The target is a Txe/YoeB family addiction module toxin from Porphyromonas; the sequence may be one domain of it: MSYKILFTKRADREYKDLQRSGMKSVVAKATRLLLEMKDTPRKGGGKPEILRHYLGKEVWSRRLDKKNRMVYEIRDGEIIVLVLSVTGHYDDK

The binder is a nanobody (VHH), and its starting sequence is: QVQLVESGGGLVQAGGSLRLSCAASGFTVSRADMGWYRQAPGKEREFVAAISYIGGTTYYADSVKGRFTISRDNAKNTVYLQMNSLKPEDTAVYYCAVAGGSDVLAYGPVLYWGQGTQVTVSS

Structure prediction before any mutation:
């Protein structure tokens, strides 16, 4: 079973900013992790951690580097991984 | 580490053909949606072609349909763009790209860009 990767508008903007700023290693790491998450969204690289206190949502993080984390929601019913942030500054507002 | 290396660009006369190659490392192309984009001088980067990871379905911009063919060779971890019946308006830097997931996202977020290869079509 293979998950589709989707980005929120915020995550898409953040990711494009990383690409334009020349953060090559961070973007390469994020790409590898995103491709991996199509099959294993709960395990693998970047030390995946579940983030609690997101009512009704299964939210995880993975490390991209010392400063940046990818935050994403897993939706098994739709078979998607929704990327919420690639900077790690996501709040459930 | 993920890397994309394009090759096969160059100068060609109108009506001619070129085959672009994109050698990937750090991931398996058969497990990714792969695409080609191009950027002509003074214009924004535009979608050219994609091959989906599920089913190997191909997609093309209207301007290249019937002339360009995207394919992949999983054994070589390489994606190709066969460009036939080239026109001067095909002149651009061509970029290999990793796309973020679904058929809808063939036009959506690009996860990783290659460095590009120049294609110049003279009349």
């Amino acid at each position: 079973m293979s998950y589709k990767i989707l980005f929120t508008k915020r995550a898409d903007r953040e990711y494009k900013d990383l690409q334009r700023s020349g953060m090559k290693s961070v973007v390469a790491k994020a790409t590898r992790l995103l491709l991996e998450m199509k099959d294993t969204p709960r395990k693998g690289g970047g030390k995946p951690e579940i983030l609690r206190h997101y009512l009704g949502k299964e939210v995880w993080s993975r490390r991209l580097d010392k400063k940046n984390r990818m935050v994403y929601e897993i939706r098994d019913g739709e078979i998607i991984v929704l990327v919420l942030s690639v900077t790690g500054h996501y709040d459930d507002k | 580490q993920v890397q994309l290396v394009e090759s096969g660009g160059g100068l060609v006369q109108a009506g001619g053909s070129l085959r672009l190659s994109c050698a990937a490392s750090g991931f398996t192309v058969s497990r990714a949606d792969m695409g080609w984009y191009r950027q002509a001088p003074g214009k924004e980067r535009e979608f050219v072609a994609a091959i989906s990871y599920i089913g190997g379905t191909t997609y093309y911009a209207d301007s290249v349909k019937g002339r360009f063919t995207i394919s992949r060779d999983n054994a070589k971890n390489t994606v190709y763009l066969q460009m036939n019946s080239l026109k001067p308006e095909d002149t651009a830097v061509y970029y290999c790209a990793v796309a973020g997931g679904s058929d809808v996202l063939a036009y959506g977020p690009v996860l990783y860009w290659g460095q590009g290869t120049q294609v110049t079509v003279s009349s």

Binder residues are counted straight along the chain, not by an antibody numbering scheme. Toxins of this family are ribonucleases that act on mRNA at the ribosome.

The modelled site is mostly helical, with a strand beside it. At the start, the binder's third loop does most of the work. Leu111 sits against the target's Phe7, Tyr15, Thr31 and Leu34, and its backbone hydrogen-bonds to Tyr15, Gln19 and Thr31. Next to it, Tyr112 covers the target's Val27, Ala28 and Thr31, while Pro109 meets Phe7. The first loop supplies Arg31, paired with the target's Asp39, and Ala32, set against Leu35. In the second loop, Tyr53 reaches Ser2 and Lys38. The site is therefore a greasy center with charged residues around it.

Structures and binding outcomes here are all computed; none comes from an experiment. Each trial is compared with the incumbent, the best design so far.

## Trial 1: Gly100Val and Val110Pro

Swapping in Gly100Val and Val110Pro is predicted to leave the nanobody a much weaker binder of the target, so the incumbent stays. Both residues are in the third loop. Gly100 only grazes the target's Ile5, while the backbone of Val110 hydrogen-bonds to Gln19. The model finds no settled placement for the variant, so its contacts cannot be read, and the pair does not show which edit matters.

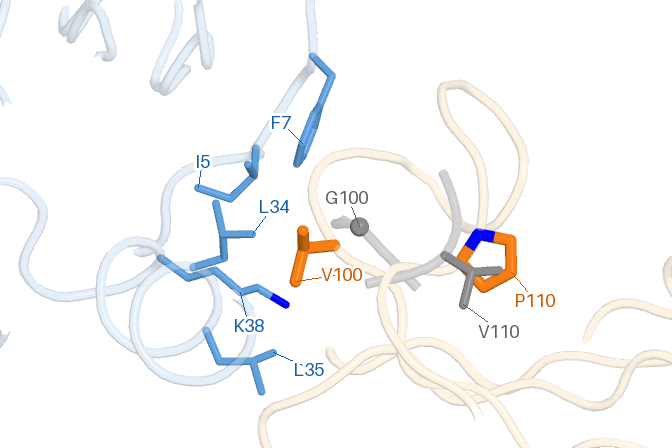
Gly100Val and Val110Pro near the target's Ile5, Phe7, Leu34, Leu35 and Lys38, with the old side chains gray, the new ones orange and the target blue. In every panel, a dashed line is a polar contact in that particular model; the description keeps to bonds found in a majority of the models.

## Trial 2: Val110Pro

With Val110Pro alone, the binder is expected to bind far less tightly, and the incumbent stays. The edit falls where the binder's backbone hydrogen-bonds to the target's Gln19. Again no dependable complex is modelled. Proline restricts the backbone, which may unsettle the loop in this particular background.

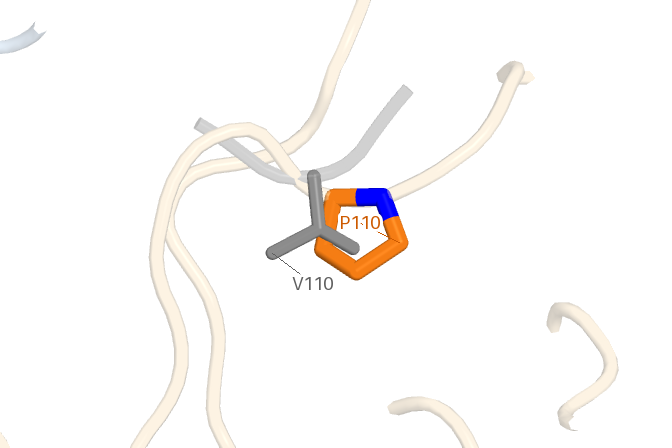
Val110Pro in the third loop, where no target residue is close enough to be drawn.

## Trial 3: Gly26Thr, Arg31Tyr and Leu111Gly

Variant Gly26Thr, Arg31Tyr and Leu111Gly -> large predicted affinity loss; the incumbent stays. Gly26 merely brushes the target's Arg32, but the other two positions carry real contacts: Arg31 pairs with Asp39, and Leu111 fills the greasy center. Tyrosine has no positive charge to offer Asp39, and glycine has no side chain to bury. Either change could plausibly hurt, but the trial does not separate them, and the variant has no reliable pose.

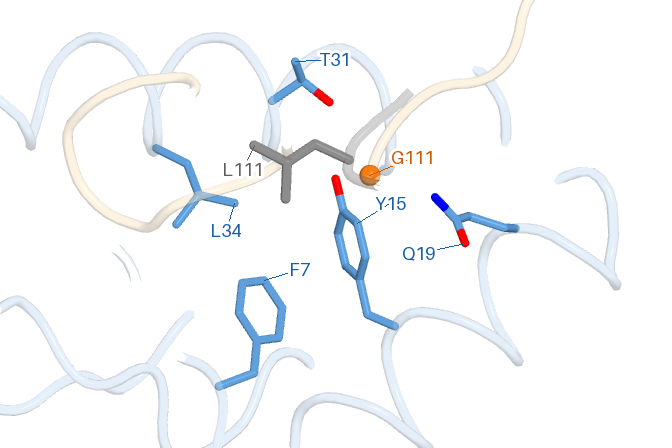
Leu111Gly, laid onto the earlier design's pose, near the target's Phe7, Tyr15, Gln19, Thr31 and Leu34.

## Trial 4: Ser102Tyr and Leu105Trp

Relative to the incumbent, Ser102Tyr and Leu105Trp together seem to leave predicted complex formation about unaffected, and the edits are not carried forward. Ser102 rests on the target's Lys4, and Tyr102 does the same. Position 105 has no steady contact with the target before or after. Larger aromatic side chains seem to add little where the set of contacts does not change.

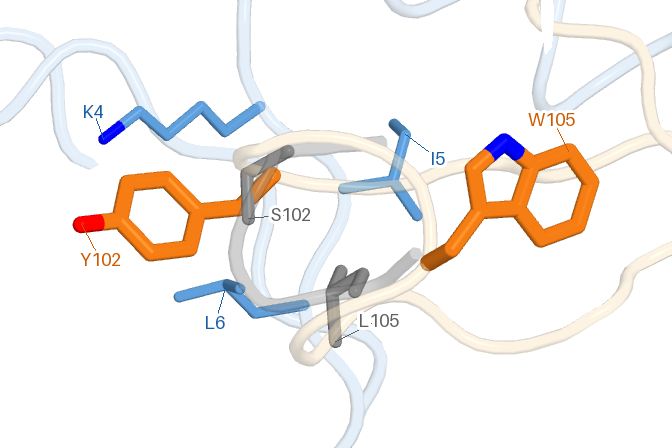
Ser102Tyr and Leu105Trp near the target's Lys4, Ile5 and Leu6.

## Trial 5: Val104Arg and Ala106Gln

Swapping in Val104Arg and Ala106Gln is predicted to leave the nanobody a stronger binder of the target, and this design becomes the incumbent. Neither original residue holds a steady contact. Arg104 now grazes the target's Leu6, while Gln106 still touches nothing lasting. Contacts this slight do not explain the gain, and the two edits are not separated.

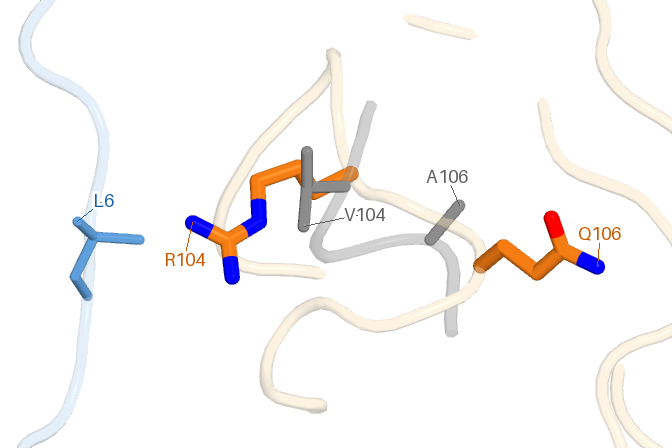
Val104Arg and Ala106Gln near the target's Leu6.

## Trial 6: Gly100Lys and Arg104Tyr

With Gly100Lys and Arg104Tyr, the binder is expected to bind far less tightly, so the incumbent keeps Gly100 and Arg104. In the incumbent, the backbone of Gly100 hydrogen-bonds with the backbone of the target's Ile5, and Arg104 grazes Leu6. The variant yields no trustworthy pose. Lysine would put a charge beside greasy Ile5, a plausible mismatch, though the loss of Arg104 could matter as well.

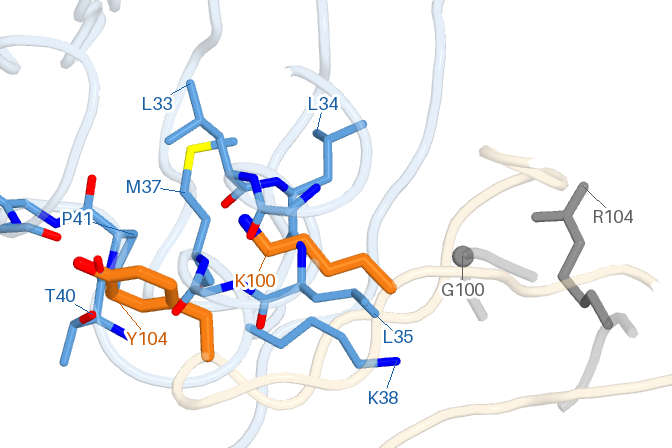
Gly100Lys and Arg104Tyr, laid onto the earlier design's pose, near target residues including Leu34, Leu35 and Lys38.

## Trial 7: Pro109Arg

Variant Pro109Arg -> predicted affinity loss; the incumbent stays. Pro109 lies on the target's Phe7. Arg109 keeps that contact, reaches Tyr15 and Lys16, and forms a salt bridge with Asp12, while the binder's Leu111 gains contact with Tyr15 and Leu35. More contacts do not bring a better prediction here. One possible cost is that the arginine's positive charge sits close to that of Lys16.

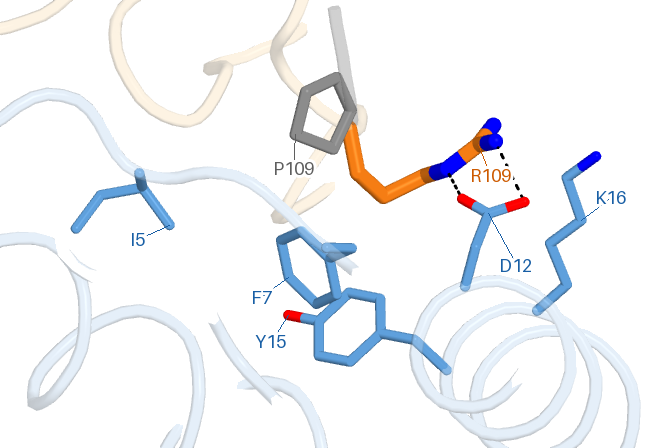
Pro109Arg near the target's Ile5, Phe7, Asp12, Tyr15 and Lys16.

## Trial 8: Gly100Val and Val110Pro

Relative to the incumbent, Gly100Val and Val110Pro seem to disfavor predicted complex formation, and the incumbent stays. This is the pair from trial 1 in a newer background, and now the pose can be read. Val100 lies against the target's Ile5, Leu34, Leu35 and Lys38 but gives up the backbone hydrogen bond with Ile5. Pro110 keeps its backbone bond to Gln19. Elsewhere, the binder's Tyr53 gains a hydrogen bond to Ser2, while Asp33 loses its salt bridge with Lys38. That lost charge pairing may contribute to the poorer result.

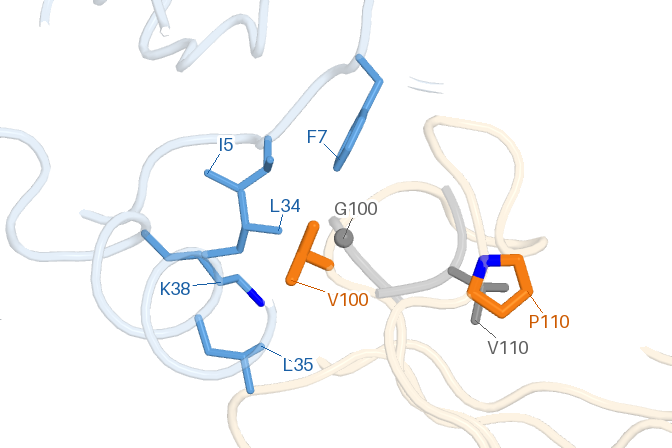
Gly100Val and Val110Pro near the target's Ile5, Phe7, Leu34, Leu35 and Lys38.

## Trial 9: Ala32His

Swapping in Ala32His is predicted to leave the nanobody a much weaker binder of the target, and the incumbent stays. Ala32, in the first loop, is a small greasy residue set against the target's Leu35. With histidine there, the model settles on no pose. A larger, more polar side chain probably suits the space beside a leucine poorly.

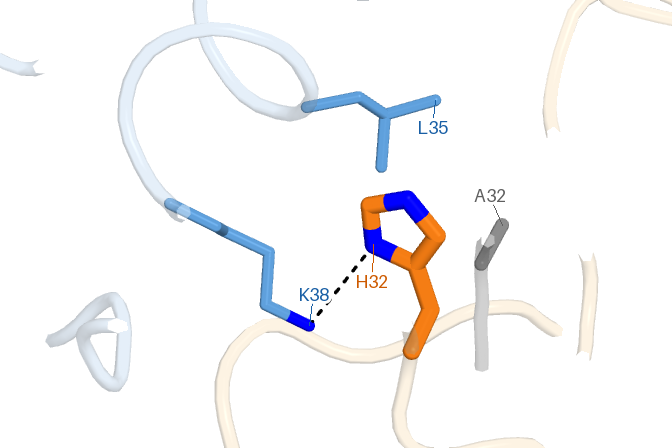
Ala32His near the target's Leu35 and Lys38.

## Trial 10: Thr28Ser

With Thr28Ser, the binder is expected to bind more tightly, and this design becomes the incumbent. The edit trims one methyl group in the first loop, at a position with no steady target contact either way. The one recorded change is elsewhere: the binder's Tyr53 now hydrogen-bonds to the target's Ser2. That may help, but how the edit would cause it is not clear from the contacts.

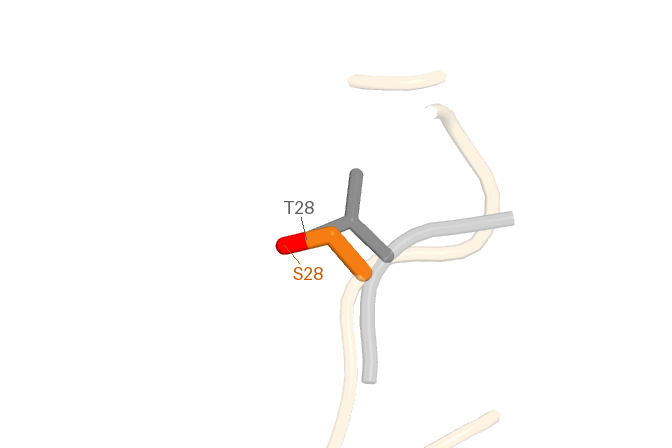
Thr28Ser in the first loop, where no target residue is close enough to be drawn.

## Trial 11: Tyr53Trp and Gly101Glu

Variant Tyr53Trp and Gly101Glu -> predicted affinity loss; the incumbent stays. Tyr53 hydrogen-bonds to the target's Ser2 and lies on Lys38, whereas Trp53 only skims both. Glu101, replacing a glycine that grazes Ile5, rests on Lys4 and forms a salt bridge with Lys38. Tryptophan lacks tyrosine's hydroxyl, which may account for the lost hydrogen bond. The new charge pairing does not rescue the combination.

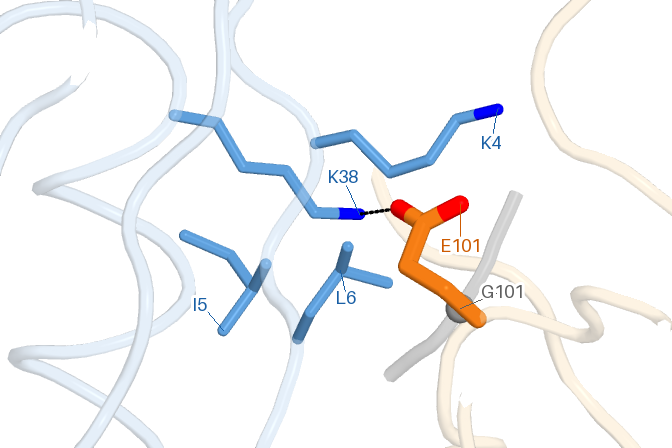
Gly101Glu near the target's Lys4, Ile5, Leu6 and Lys38.

## Trial 12: Ala32Phe, Asp33Tyr and Gly100Leu

Relative to the incumbent, Ala32Phe, Asp33Tyr and Gly100Leu together seem to strongly disfavor predicted complex formation, so none is carried forward. In the incumbent, Ala32 meets the target's Leu35, Asp33 pairs with Lys38, and Gly100 grazes Ile5. No stable arrangement is modelled for the variant. Tyrosine cannot replace aspartate's negative charge opposite Lys38, a likely cost, but the three edits cannot be told apart.

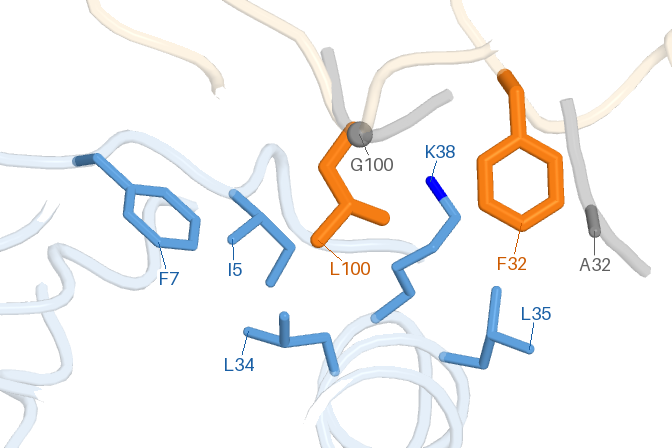
Ala32Phe and Gly100Leu near the target's Ile5, Phe7, Leu34, Leu35 and Lys38.

## Trial 13: Pro109Arg

Swapping in Pro109Arg is predicted to leave the nanobody a much weaker binder of the target, and the incumbent stays. This repeats trial 7 on the newer incumbent. Arg109 still touches the target's Phe7 and pairs with Asp12, again with its charge close to Lys16. The binder's Val98 also loses its contact with Thr31. Like charges near each other may offset part of the salt bridge, but the contacts do not account for so large a drop.

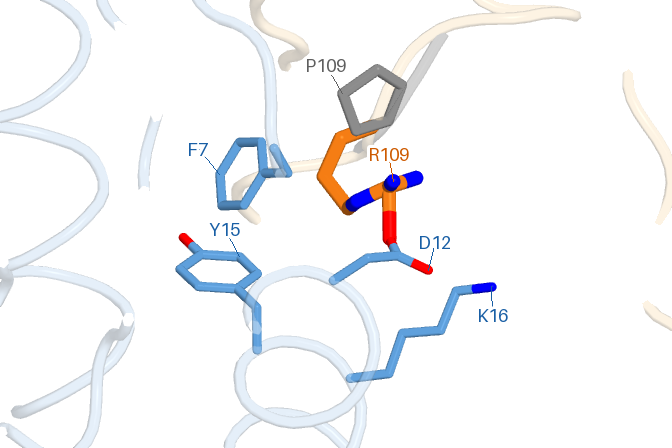
Pro109Arg near the target's Phe7, Asp12, Tyr15 and Lys16.

## Trial 14: Tyr53Asn

With Tyr53Asn, the binder is expected to bind less tightly, and the incumbent keeps Tyr53. The hydrogen bond to the target's Ser2 disappears, and the contact with Lys38 shrinks to a graze. Asparagine is smaller and has no aromatic ring, so it probably covers too little of this edge.

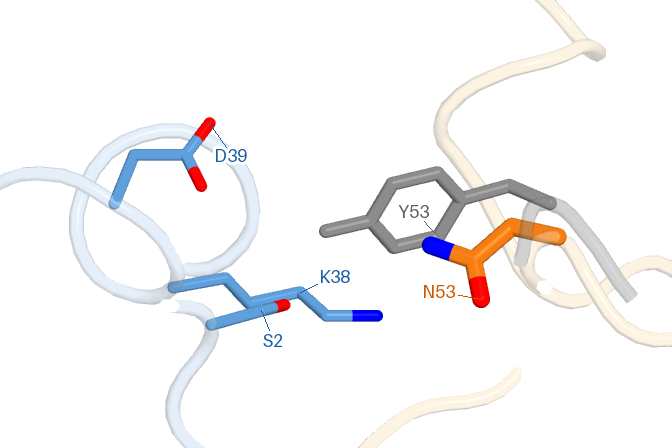
Tyr53Asn near the target's Ser2, Lys38 and Asp39.

## Trial 15: Val110Asp and Leu111Ile

Variant Val110Asp and Leu111Ile -> large predicted affinity loss; the incumbent stays. In the incumbent, the backbone of Val110 bonds to the target's Gln19, and Leu111 fills the space by Phe7, Thr31 and Leu34. The variant has no dependable pose. Aspartate brings a charge into a mostly greasy stretch, while isoleucine stays greasy but changes shape; the first seems the harsher change, though the trial cannot confirm it.

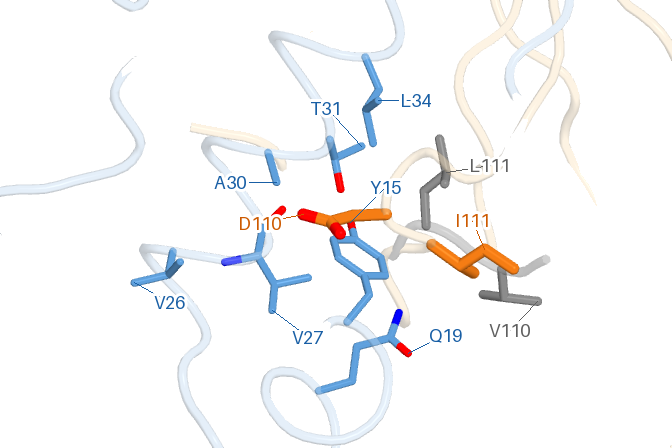
Val110Asp and Leu111Ile, laid onto the earlier design's pose, near target residues including Tyr15, Gln19, Thr31 and Leu34.

## Trial 16: Gly100Leu, Pro109Arg and Val110Pro

Relative to the incumbent, Gly100Leu, Pro109Arg and Val110Pro together seem to favor predicted complex formation, and this design becomes the incumbent. Leu100 lies on the target's Ile5 and Phe7, a greasy match that may help. Arg109 leaves Phe7, pairs with Asp12 and rests along Lys16 despite the like charge. Pro110 keeps the backbone bond to Gln19. The binder's Arg31 gains a backbone bond to Lys38, and Trp113 meets Gln19. In exchange, Ala32 loses Leu35, Val98 loses Thr31, and Tyr53 loses its bond to Ser2. The gain belongs to the set, since no trial isolates its parts here.

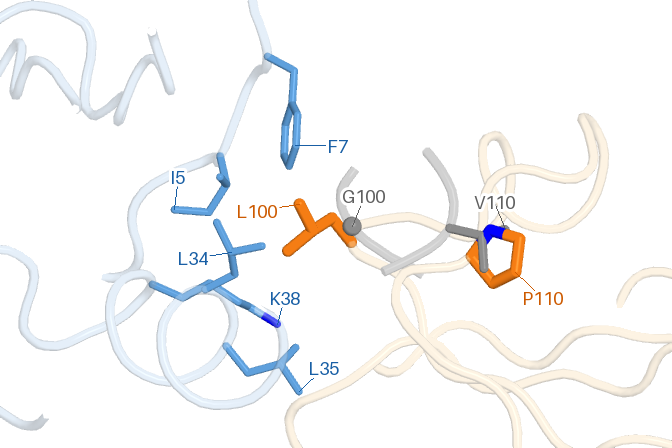
Gly100Leu and Val110Pro near the target's Ile5, Phe7, Leu34, Leu35 and Lys38.

## The final design

The last incumbent is the overall best, and it is predicted to bind far better than the start. It carries Thr28Ser, Gly100Leu, Val104Arg, Ala106Gln, Pro109Arg and Val110Pro: QVQLVESGGGLVQAGGSLRLSCAASGFSVSRADMGWYRQAPGKEREFVAAISYIGGTTYYADSVKGRFTISRDNAKNTVYLQMNSLKPEDTAVYYCAVALGSDRLQYGRPLYWGQGTQVTVSS

In its model, the side chain of Arg104 now hydrogen-bonds to the backbone of the target's Ile5, and Arg31 reaches Ser2 as well as Asp39.

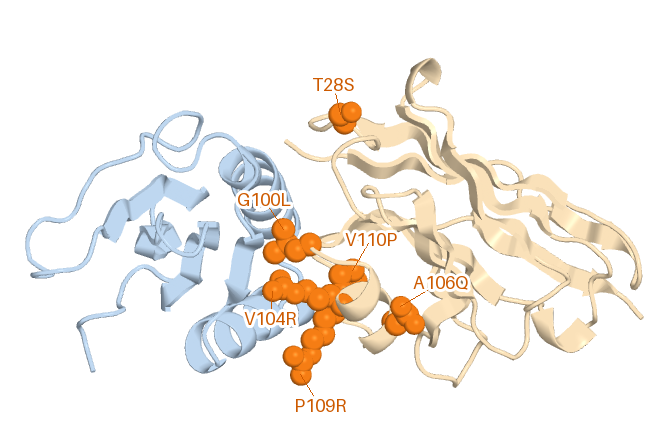
The whole final complex, with the target pale blue, the binder pale orange and the side chains that differ from the start shown as orange spheres.

## What this target wants from a binder

The predictions favor a greasy third loop over the target's central patch. Leu111 is its anchor, and both trials that replaced it, always with other edits, were predicted to lose heavily. Tyr112 extends the cover over Val27, Ala28 and Thr31. At position 100, leucine works in the final set but not alongside Ala32Phe and Asp33Tyr; lysine and valine came only in losing pairs.

Charge belongs at the rim. Arg31 suits Asp39, and position 33 seems to want a negative charge for Lys38, though neither was tested alone. Arg104 appears in every improved design, but its own share is unknown. Position 53 favors tyrosine: asparagine alone was predicted to be worse, as was tryptophan in a pair. Position 32 favors a small residue, with histidine the clearest warning.

Positions 109 and 110 depend on their surroundings. Arg109 alone lost twice and Pro110 alone lost on the starting design, yet both sit in the best one. The predictions therefore favor retesting such edits in combination, and not judging an edit by its number of contacts.